# Editing a nanobody against an acyl carrier protein

A tryptophan, the only one in the target, sat in a loop at the binding site, alongside helices that mixed hydrophobic side chains with acidic ones. The target was an acyl carrier protein from Pseudomonadota, and the binder was a nanobody of 114 residues. All structures and outcomes here were predicted by computation, and none was measured.

Target sequence: MNSASDRYLQQLSALLKDFTQDWDSATDEPITRETRLFADLSFESIDIIQLIVAIQEEVVKRNVPFDSLLMKEGRYVDDLSVGQIADHLAAQAG

Starting nanobody: QVQLVETGGGLVQPGGSLRLSCTASGFTISGKYGTWYRQAPGKQRELVAVIFSDGDPTNYTDSVRGRFTISRDNTKNMVYLQMNSLKPEDTAVYYCNVGHNRSWGQGTQVTVSS

Backbone model:
């Protein structure tokens, strides 16, 4: 059974491969739910902001709020997994 | 070779206006979103404005909403930032991006000072 989160995971995986293809850290390893943006993909803080814009333009085609995913108690989280992002998008679509 | 060049910065008094231009070369901006960021000394680069690939929607950080307008001209391969009612806190180096690139331009300095 394909969940909405699983469908978003597939879209996010494709986006992230494109997003990172020219990076020095680029790799052929598959992107999974457990893949972390900072720890595994070598994201910097600005790359998170660019990724959110890319998701809104290319995946959901609308402005989806990300503040509840990015911030806990007024502070940015230390890292995010691709699965967390997929689950967040699925919750927004119902 | 992908390049982004920011122009239009300068020294301006509070309440003044500037129009920034972002010229893209080596690729077409058609089909890609445009962004403007800024970085004040000692601070991290922050998002200022976003324009989607077809010109709508646009979004702005709260501190510039109603004063700044992002726009694009796909035929000239350019993204713009019209900055009105400038304040000293808008002083920064401004950078554009088109899509998601780690190859930033050198930016254009905006200084708002009395």
């Amino acid at each position: 059974m394909n969940s909405a989160s699983d469908r978003y995971l597939q879209q996010l995986s494709a986006l992230l491969k494109d997003f990172t293809q020219d990076w020095d850290s680029a790799t052929d390893e598959p992107i999974t739910r457990e893949t972390r943006l900072f720890a595994d993909l070598s994201f910097e803080s600005i790359d998170i902001i660019q990724l959110i814009v890319a998701i809104q333009e290319e995946v959901v085609k609308r402005n989806v709020p990300f503040d509840s995913l990015l911030m806990k108690e007024g502070r940015y989280v230390d890292d995010l997994s691709v699965g967390q992002i997929a689950d967040h998008l699925a919750a927004q679509a119902g | 070779q992908v390049q982004l060049v920011e122009t239009g910065g300068g020294l301006v008094q509070p309440g003044g206006s500037l129009r920034l231009s972002c010229t893209a070369s080596g690729f077409t901006i058609s089909g890609k979103y445009g962004t403007w960021y800024r970085q004040a000394p000692g601070k991290q680069r922050e998002l200022v404005a976003v324009i989607f690939s077809d010109g709508d929607p646009t979004n702005y950080t709260d501190s510039v909403r109603g004063r700044f307008t992002i726009s694009r001209d796909n035929t000239k391969n350019m993204v713009y930032l019209q900055m009105n009612s400038l304040k000293p806190e808008d002083t920064a180096v401004y950078y554009c991006n088109v899509g998601h690139n780690r190859s930033w331009g050198q930016g254009t300095q905006v200084t708002v000072s009395s």

Numbering ran sequentially along each chain and followed no antibody scheme. At the start, the nanobody's CDR1 and CDR2 loops lay against the target helix bearing Q50, V53, A54 and E57. CDR3 reached the target's D18, F19, W23 and D47, while framework residues covered its I46 and I49. Each trial was built on and compared with the best design so far, called the template.

## Trial 1: Y33F and H100Y

Y33 in CDR1 rested on target V53, A54 and E57 and hydrogen-bonded to the backbone of Q50. H100 in CDR3 touched target F19 and hydrogen-bonded to D18. With both replaced, predicted affinity rose, and this design became the template.

F33 kept the packing without the hydrogen bond. Y100 retained the bond to target D18 and spread over L15, D18, F19 and A54. Its larger ring may have filled that patch better, although this trial could not divide the credit between the edits.

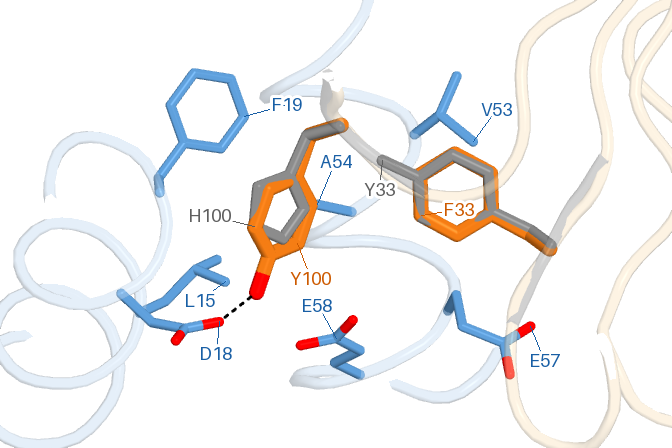
H100Y and Y33F, with old side chains in gray, new ones in orange, and target residues including D18, F19, V53 and A54 in blue. Dashes in these pictures mark polar contacts in a single prediction; the description keeps to bonds found in a majority of the models.

## Trial 2: S53K and Y100F

The binder's S53, in CDR2, was hydrogen-bonded to target E57, and its Y100 to target D18. Changing them to lysine and phenylalanine gave a far lower predicted affinity.

The nanobody could not be placed reliably, leaving no contacts to interpret. Each edit removed a hydroxyl beside an acidic partner, and either loss could have mattered.

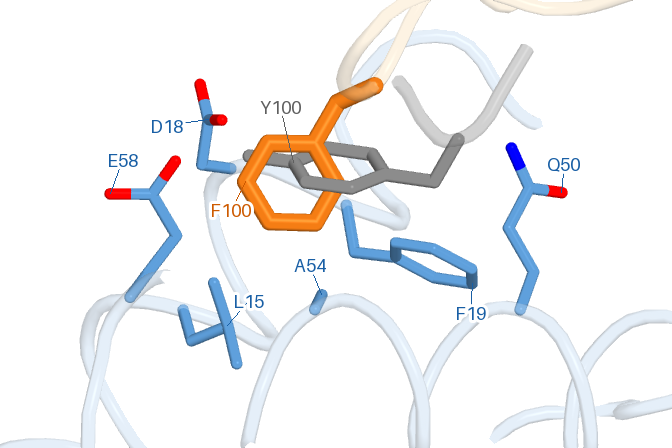
Y100F among target L15, D18, F19, Q50, A54 and E58.

## Trial 3: F33L and V50L

Leucine replaced both F33, which lay across target V53, A54 and E57, and V50 in CDR2, which also touched target V53. Predicted affinity fell.

L33 only grazed target V53, while L50 met target E57. Framework contacts shifted too, with binder L47 moving from target I49 to V53. The pair seemed to seat the nanobody differently on the helix.

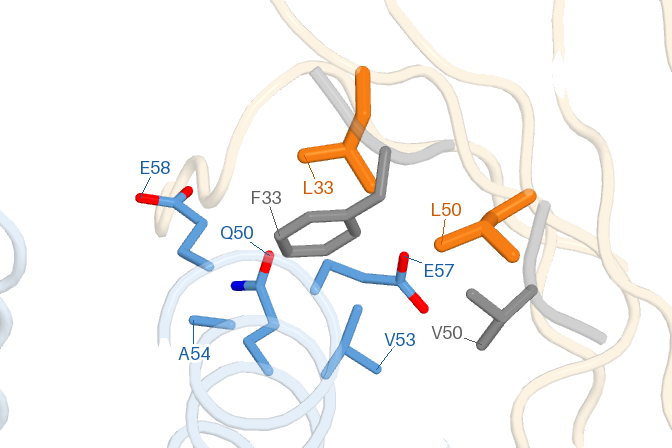
F33L and V50L beside target Q50, V53, A54 and E57.

## Trial 4: T58G and N101S

T58 in CDR2 had only a glancing contact with target N63, and N101 in CDR3 bonded to target Q50 through its own backbone. The edited design was expected to be a stronger binder, and both edits entered the template.

G58 had no lasting contact, and S101 preserved the backbone bond. Elsewhere, binder D54 gained a salt bridge to target R62. Glycine may have let CDR2 adjust, but the contacts at the edited positions did not explain the gain.

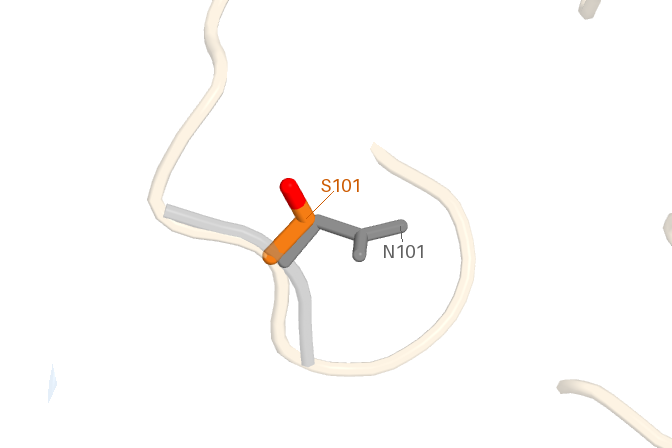
N101S, with no target residue near enough to be drawn.

## Trial 5: Y100D

Aspartate replaced Y100, which by now touched target L15, D18, F19, Q50 and A54 and still hydrogen-bonded to D18. Predicted affinity was lower.

D100 kept only a faint contact with target Q50, and new bonds to Q50 from binder T35 and Y37 did not compensate. The short side chain probably left the hydrophobic patch uncovered while bringing negative charge to an acidic area.

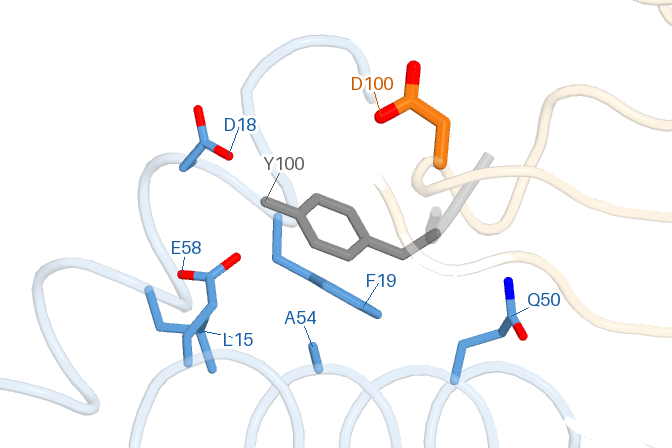
Y100D with target L15, D18, F19, Q50 and A54.

## Trial 6: F33Y

This edit restored the hydroxyl to the ring lying on target V53, A54 and E57. It lowered predicted affinity.

Y33 kept that packing and regained its bond to the backbone of target Q50. However, binder D54 lost its bridge to target R62, and binder Y100 lost contact with Q50. Accommodating the hydroxyl may have shifted the interface, and a polar group must also shed water to bind, so an added hydrogen bond need not be a net gain.

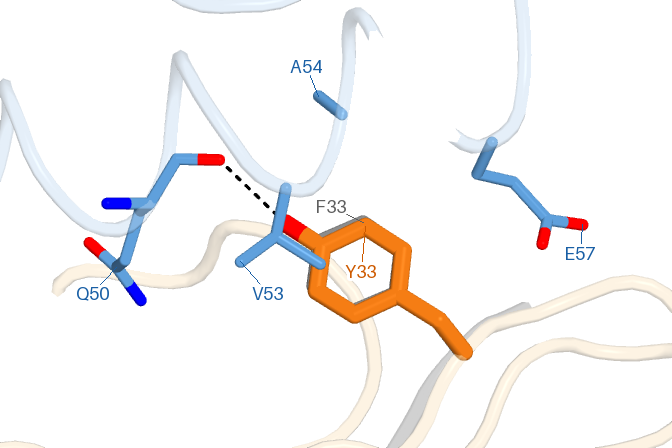
F33Y against target Q50, V53, A54 and E57.

## Trial 7: F33Y and R102F

The same edit to F33 was paired with one to R102 in CDR3. That arginine lay against target W23, hydrogen-bonded to the backbone of S42 and formed a salt bridge with D47. Predicted affinity fell sharply.

F102 still met target W23 but made neither polar interaction, and the other changes matched trial 6. Since F33Y alone cost less, the further loss probably came from removing the arginine's charged, hydrogen-bonding tip.

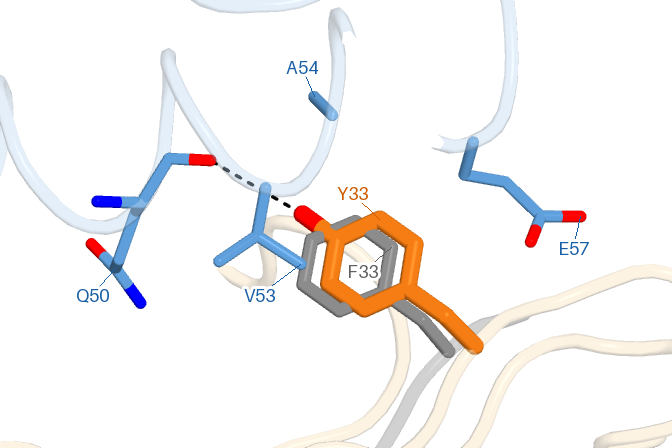
The F33Y edit of this pair, with target Q50, V53, A54 and E57.

## Trial 8: F33M

Methionine took the place of the F33 ring on target V53, A54 and E57. The result was expected to be a much weaker binder.

M33 touched only E57, and binder F52 lost its contacts with target Q56 and R62. Hydrophobicity alone was apparently insufficient here, perhaps because a flexible chain could not cover the helix as a flat, rigid ring did.

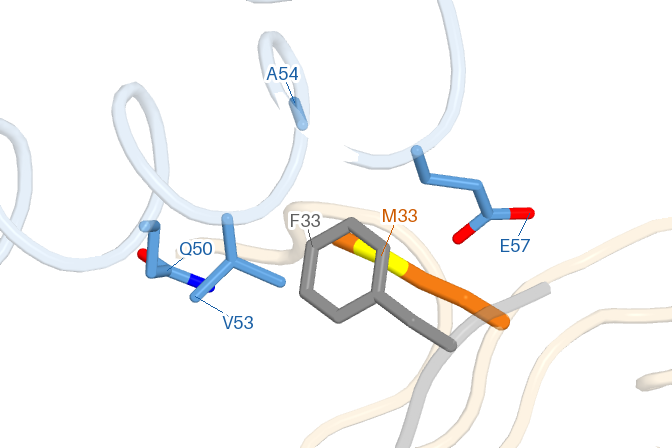
F33M beside target Q50, V53, A54 and E57.

## Trial 9: F33L and S101Y

F33, on target V53, A54 and E57, became leucine, while S101, whose backbone bonded to target Q50, became tyrosine. Predicted affinity was far lower.

No dependable model of the complex emerged. Losing the ring at 33 and adding bulk at 101 were both plausible causes.

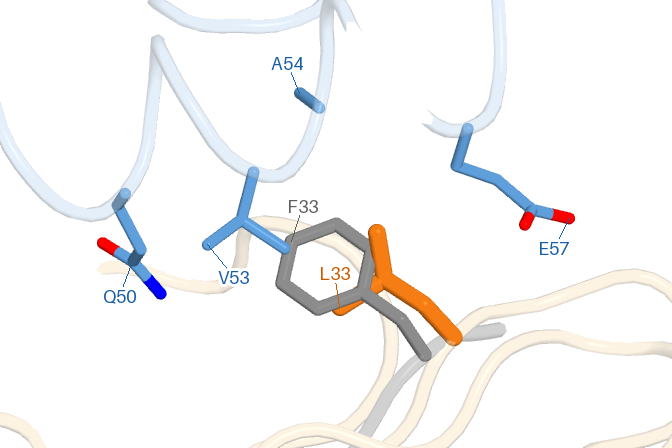
F33L with target Q50, V53, A54 and E57.

## Trial 10: S53D and Y100H

Aspartate replaced S53, the hydrogen-bond partner of target E57, and histidine returned in place of Y100 on the patch around target F19. A large fall in predicted affinity followed.

D53 made no stable contact, as might be expected of an acid facing another acid. H100 held target D18 and F19 but no longer reached L15, Q50 or A54. Both changes may have contributed.

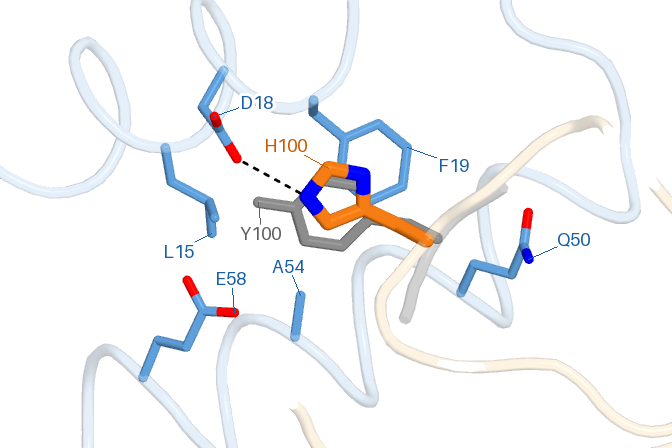
Y100H among target L15, D18, F19, Q50 and A54.

## Trial 11: S101L

S101, which held target Q50 through a backbone hydrogen bond, was changed to leucine. This design was expected to be a weaker binder.

L101 lost the bond and merely brushed Q50, while binder F52 and D54 lost hold of target R62. Asparagine and serine had both supported the backbone bond, so a bulky nonpolar side chain may have altered the loop's shape.

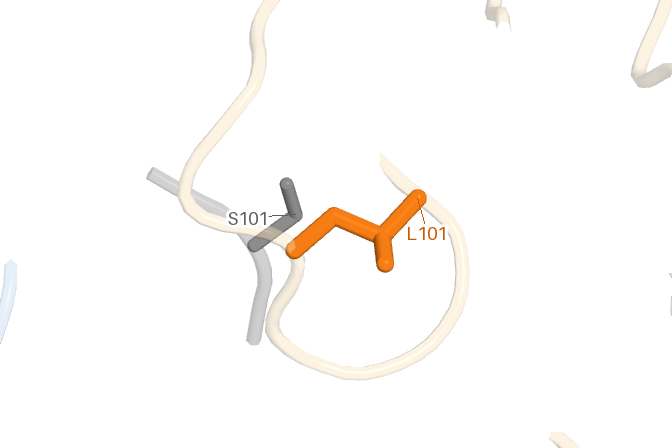
S101L, with no target residue within drawing distance.

## Trial 12: G31D and Y100R

G31 in CDR1, which scarcely reached target E57, became aspartate. Y100, spanning target L15, D18, F19, Q50 and A54, became arginine. Predicted affinity fell steeply.

D31 remained at the margin of target E57. R100 formed salt bridges with target D18 and E58 and touched F19, but gave up the rest of the tyrosine's packing. That loss, or the added acid near E57, could have been responsible.

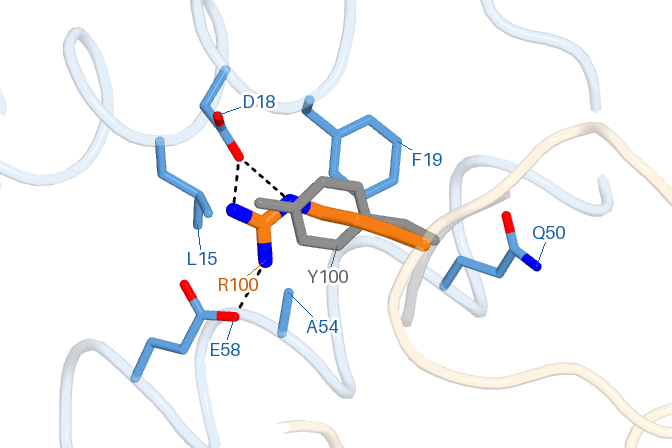
Y100R with target residues including D18, F19 and E58.

## Trial 13: V50Y and G99S

The binder's V50 rested on target V53, and its G99, in CDR3, lightly touched target Q50. With tyrosine and serine in their places, predicted affinity was lower.

Y50 stayed on target V53 and added hydrogen bonds to Q56 and N63, while S99 gained nothing. The bridge from binder D54 to target R62 disappeared, which may have outweighed the new bonds, though neither edit could be singled out.

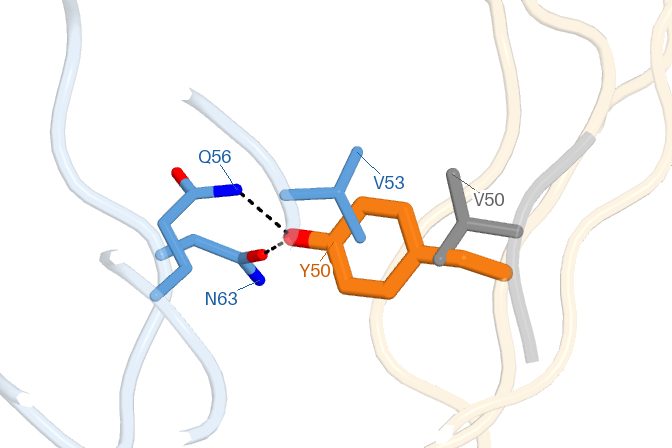
V50Y beside target V53, Q56 and N63.

## Trial 14: Y100R

Arginine again replaced Y100 on target L15, D18, F19, Q50 and A54, this time as the sole edit. Predicted affinity was much lower, so G31D had not been needed for a large loss.

R100 again bridged to target D18 and E58 and packed only against F19. Binder R102 lost its bond to target S42, and binder D54 its bridge to target R62. Exposed salt bridges compete with water, and these probably repaid little of the ring's lost packing.

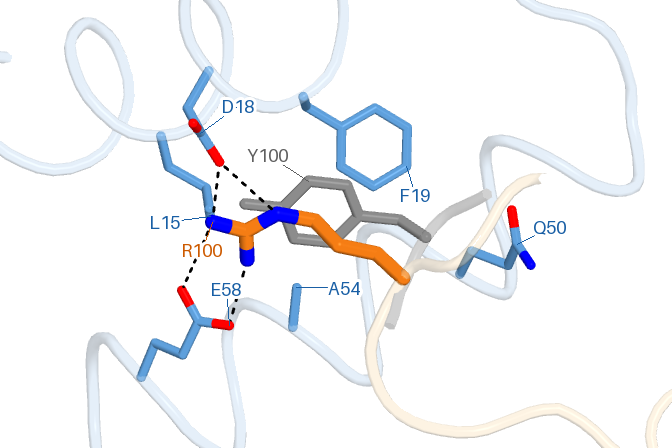
Y100R as a single edit, with target L15, D18, F19, A54 and E58.

## Trial 15: F52W

F52 in CDR2, lying against target Q56, E57 and R62, was enlarged to tryptophan. Predicted affinity rose, and the edit was carried into the template.

W52 kept those contacts and extended to target V53. Binder N59 gained a hydrogen bond to target Q56, and framework residues R45 and W104 settled against target I46 and Q50, respectively. The broader ring probably covered more of the helix and improved the fit beyond it.

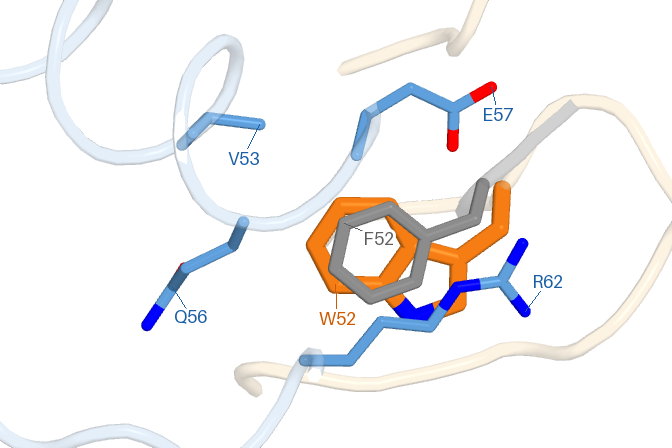
F52W against target V53, Q56, E57 and R62.

## Trial 16: D54S and D56G

D54 and D56 in CDR2 each formed a salt bridge with target R62. When both became neutral residues, predicted affinity fell.

Neither S54 nor G56 held a steady contact. Binder W52 also lost R62, and binder N59 lost its bond to target Q56. The acids may together have held the flexible arginine against the tryptophan, although their separate contributions were unknown.

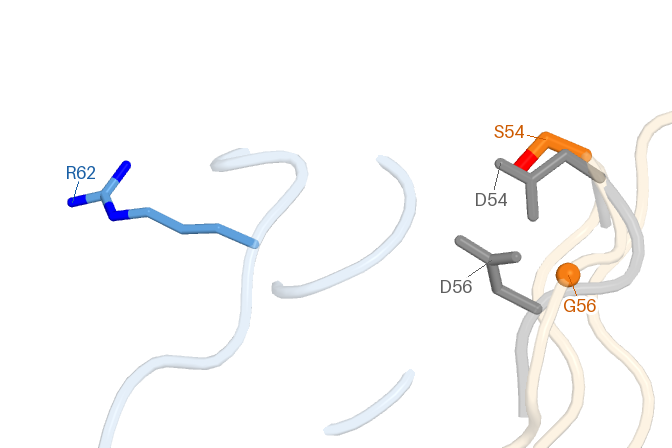
D54S and D56G beside target R62.

## Trial 17: S53T and G99V

S53, hydrogen-bonded to target E57, became threonine, and G99, just touching target Q50, became valine. The variant was expected to be a far weaker binder.

Its position on the target was too uncertain to read. Both edits introduced branching close to the backbone, which could have crowded the interface or distorted a loop.

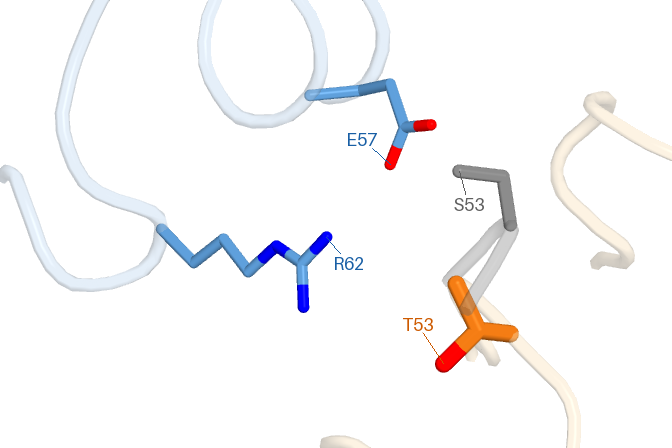
S53T near target E57 and R62, with the variant laid onto the template's pose.

## Trial 18: N59F and Y100F

Phenylalanine replaced both N59 in CDR2, hydrogen-bonded to target Q56, and Y100, hydrogen-bonded to target D18. Predicted affinity fell a long way.

F59 found no consistent partner. F100 still lay on the hydrophobic patch, even reaching target L51, but lost D18. Binder W52 and D54 also let go of target R62. Extra hydrophobic surface apparently could not replace the polar contacts, though the cost could not be assigned to either edit.

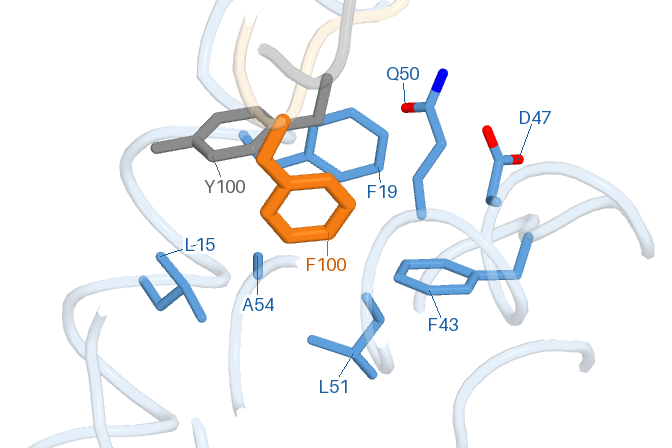
Y100F among target residues including L15, F19, Q50, L51 and A54.

## Trial 19: S53Q and Y100R

Glutamine replaced S53 at target E57, and arginine replaced Y100 on the patch around target D18 and F19. Predicted affinity was far below the template's.

No trustworthy binding arrangement was found. Y100R had been very costly by itself in an earlier template, so this result said little about glutamine at 53.

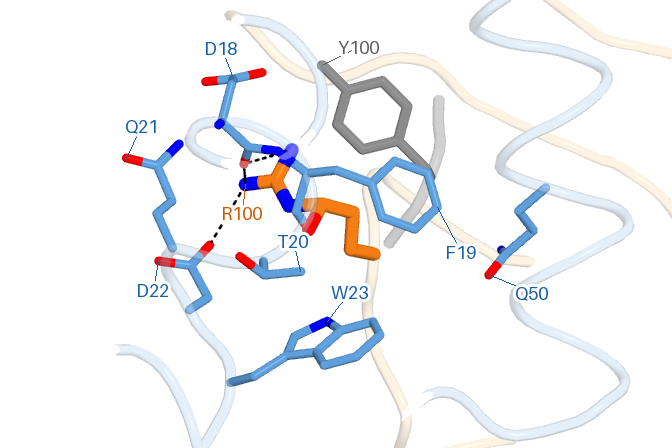
Y100R with target residues including D18, F19, W23 and Q50.

## The resulting design

The best design came from trial 15 and carried Y33F, F52W, T58G, H100Y and N101S. Its predicted affinity was far higher than that of the starting nanobody, and its interface was modelled with confidence.

Final sequence: QVQLVETGGGLVQPGGSLRLSCTASGFTISGKFGTWYRQAPGKQRELVAVIWSDGDPGNYTDSVRGRFTISRDNTKNMVYLQMNSLKPEDTAVYYCNVGYSRSWGQGTQVTVSS

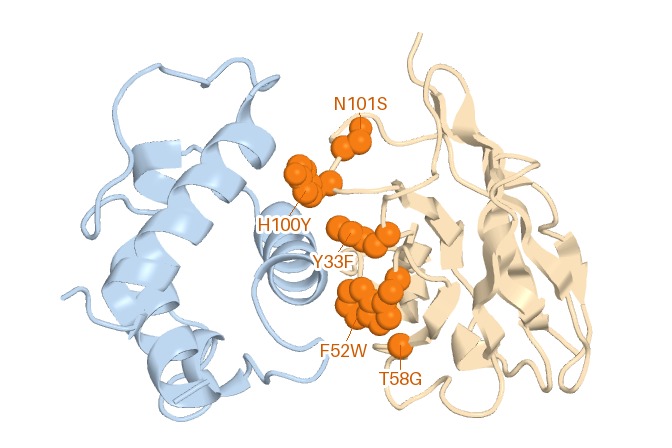
The whole final complex, with the target in pale blue, the binder in pale orange, and side chains that differ from the start as orange spheres.

## What this target wanted from a binder

The predictions favored aromatic residues at binder positions 33, 52 and 100. Phenylalanine at 33 covered target V53 and A54 and did better than tyrosine or methionine, while tryptophan at 52 reached from target V53 to R62. Tyrosine at 100 combined packing on target L15 and F19 with a hydrogen bond to D18, which no other residue tried there achieved.

Around these rings, the predictions favored specific polar partners: arginine at 102 for target S42 and D47, and aspartates at 54 and 56 for target R62. Serine at 53 suited target E57, although it was only ever replaced alongside another edit. Glycine at 58 and serine at 101 were favored as a pair, and the unedited framework covered target I46 and I49.

The predictions disfavored a nonaromatic side chain at 33, bulk at 101, and charge of either sign at 100. On this acidic target, even new salt bridges came with lower predicted affinity when they replaced a well-fitted ring.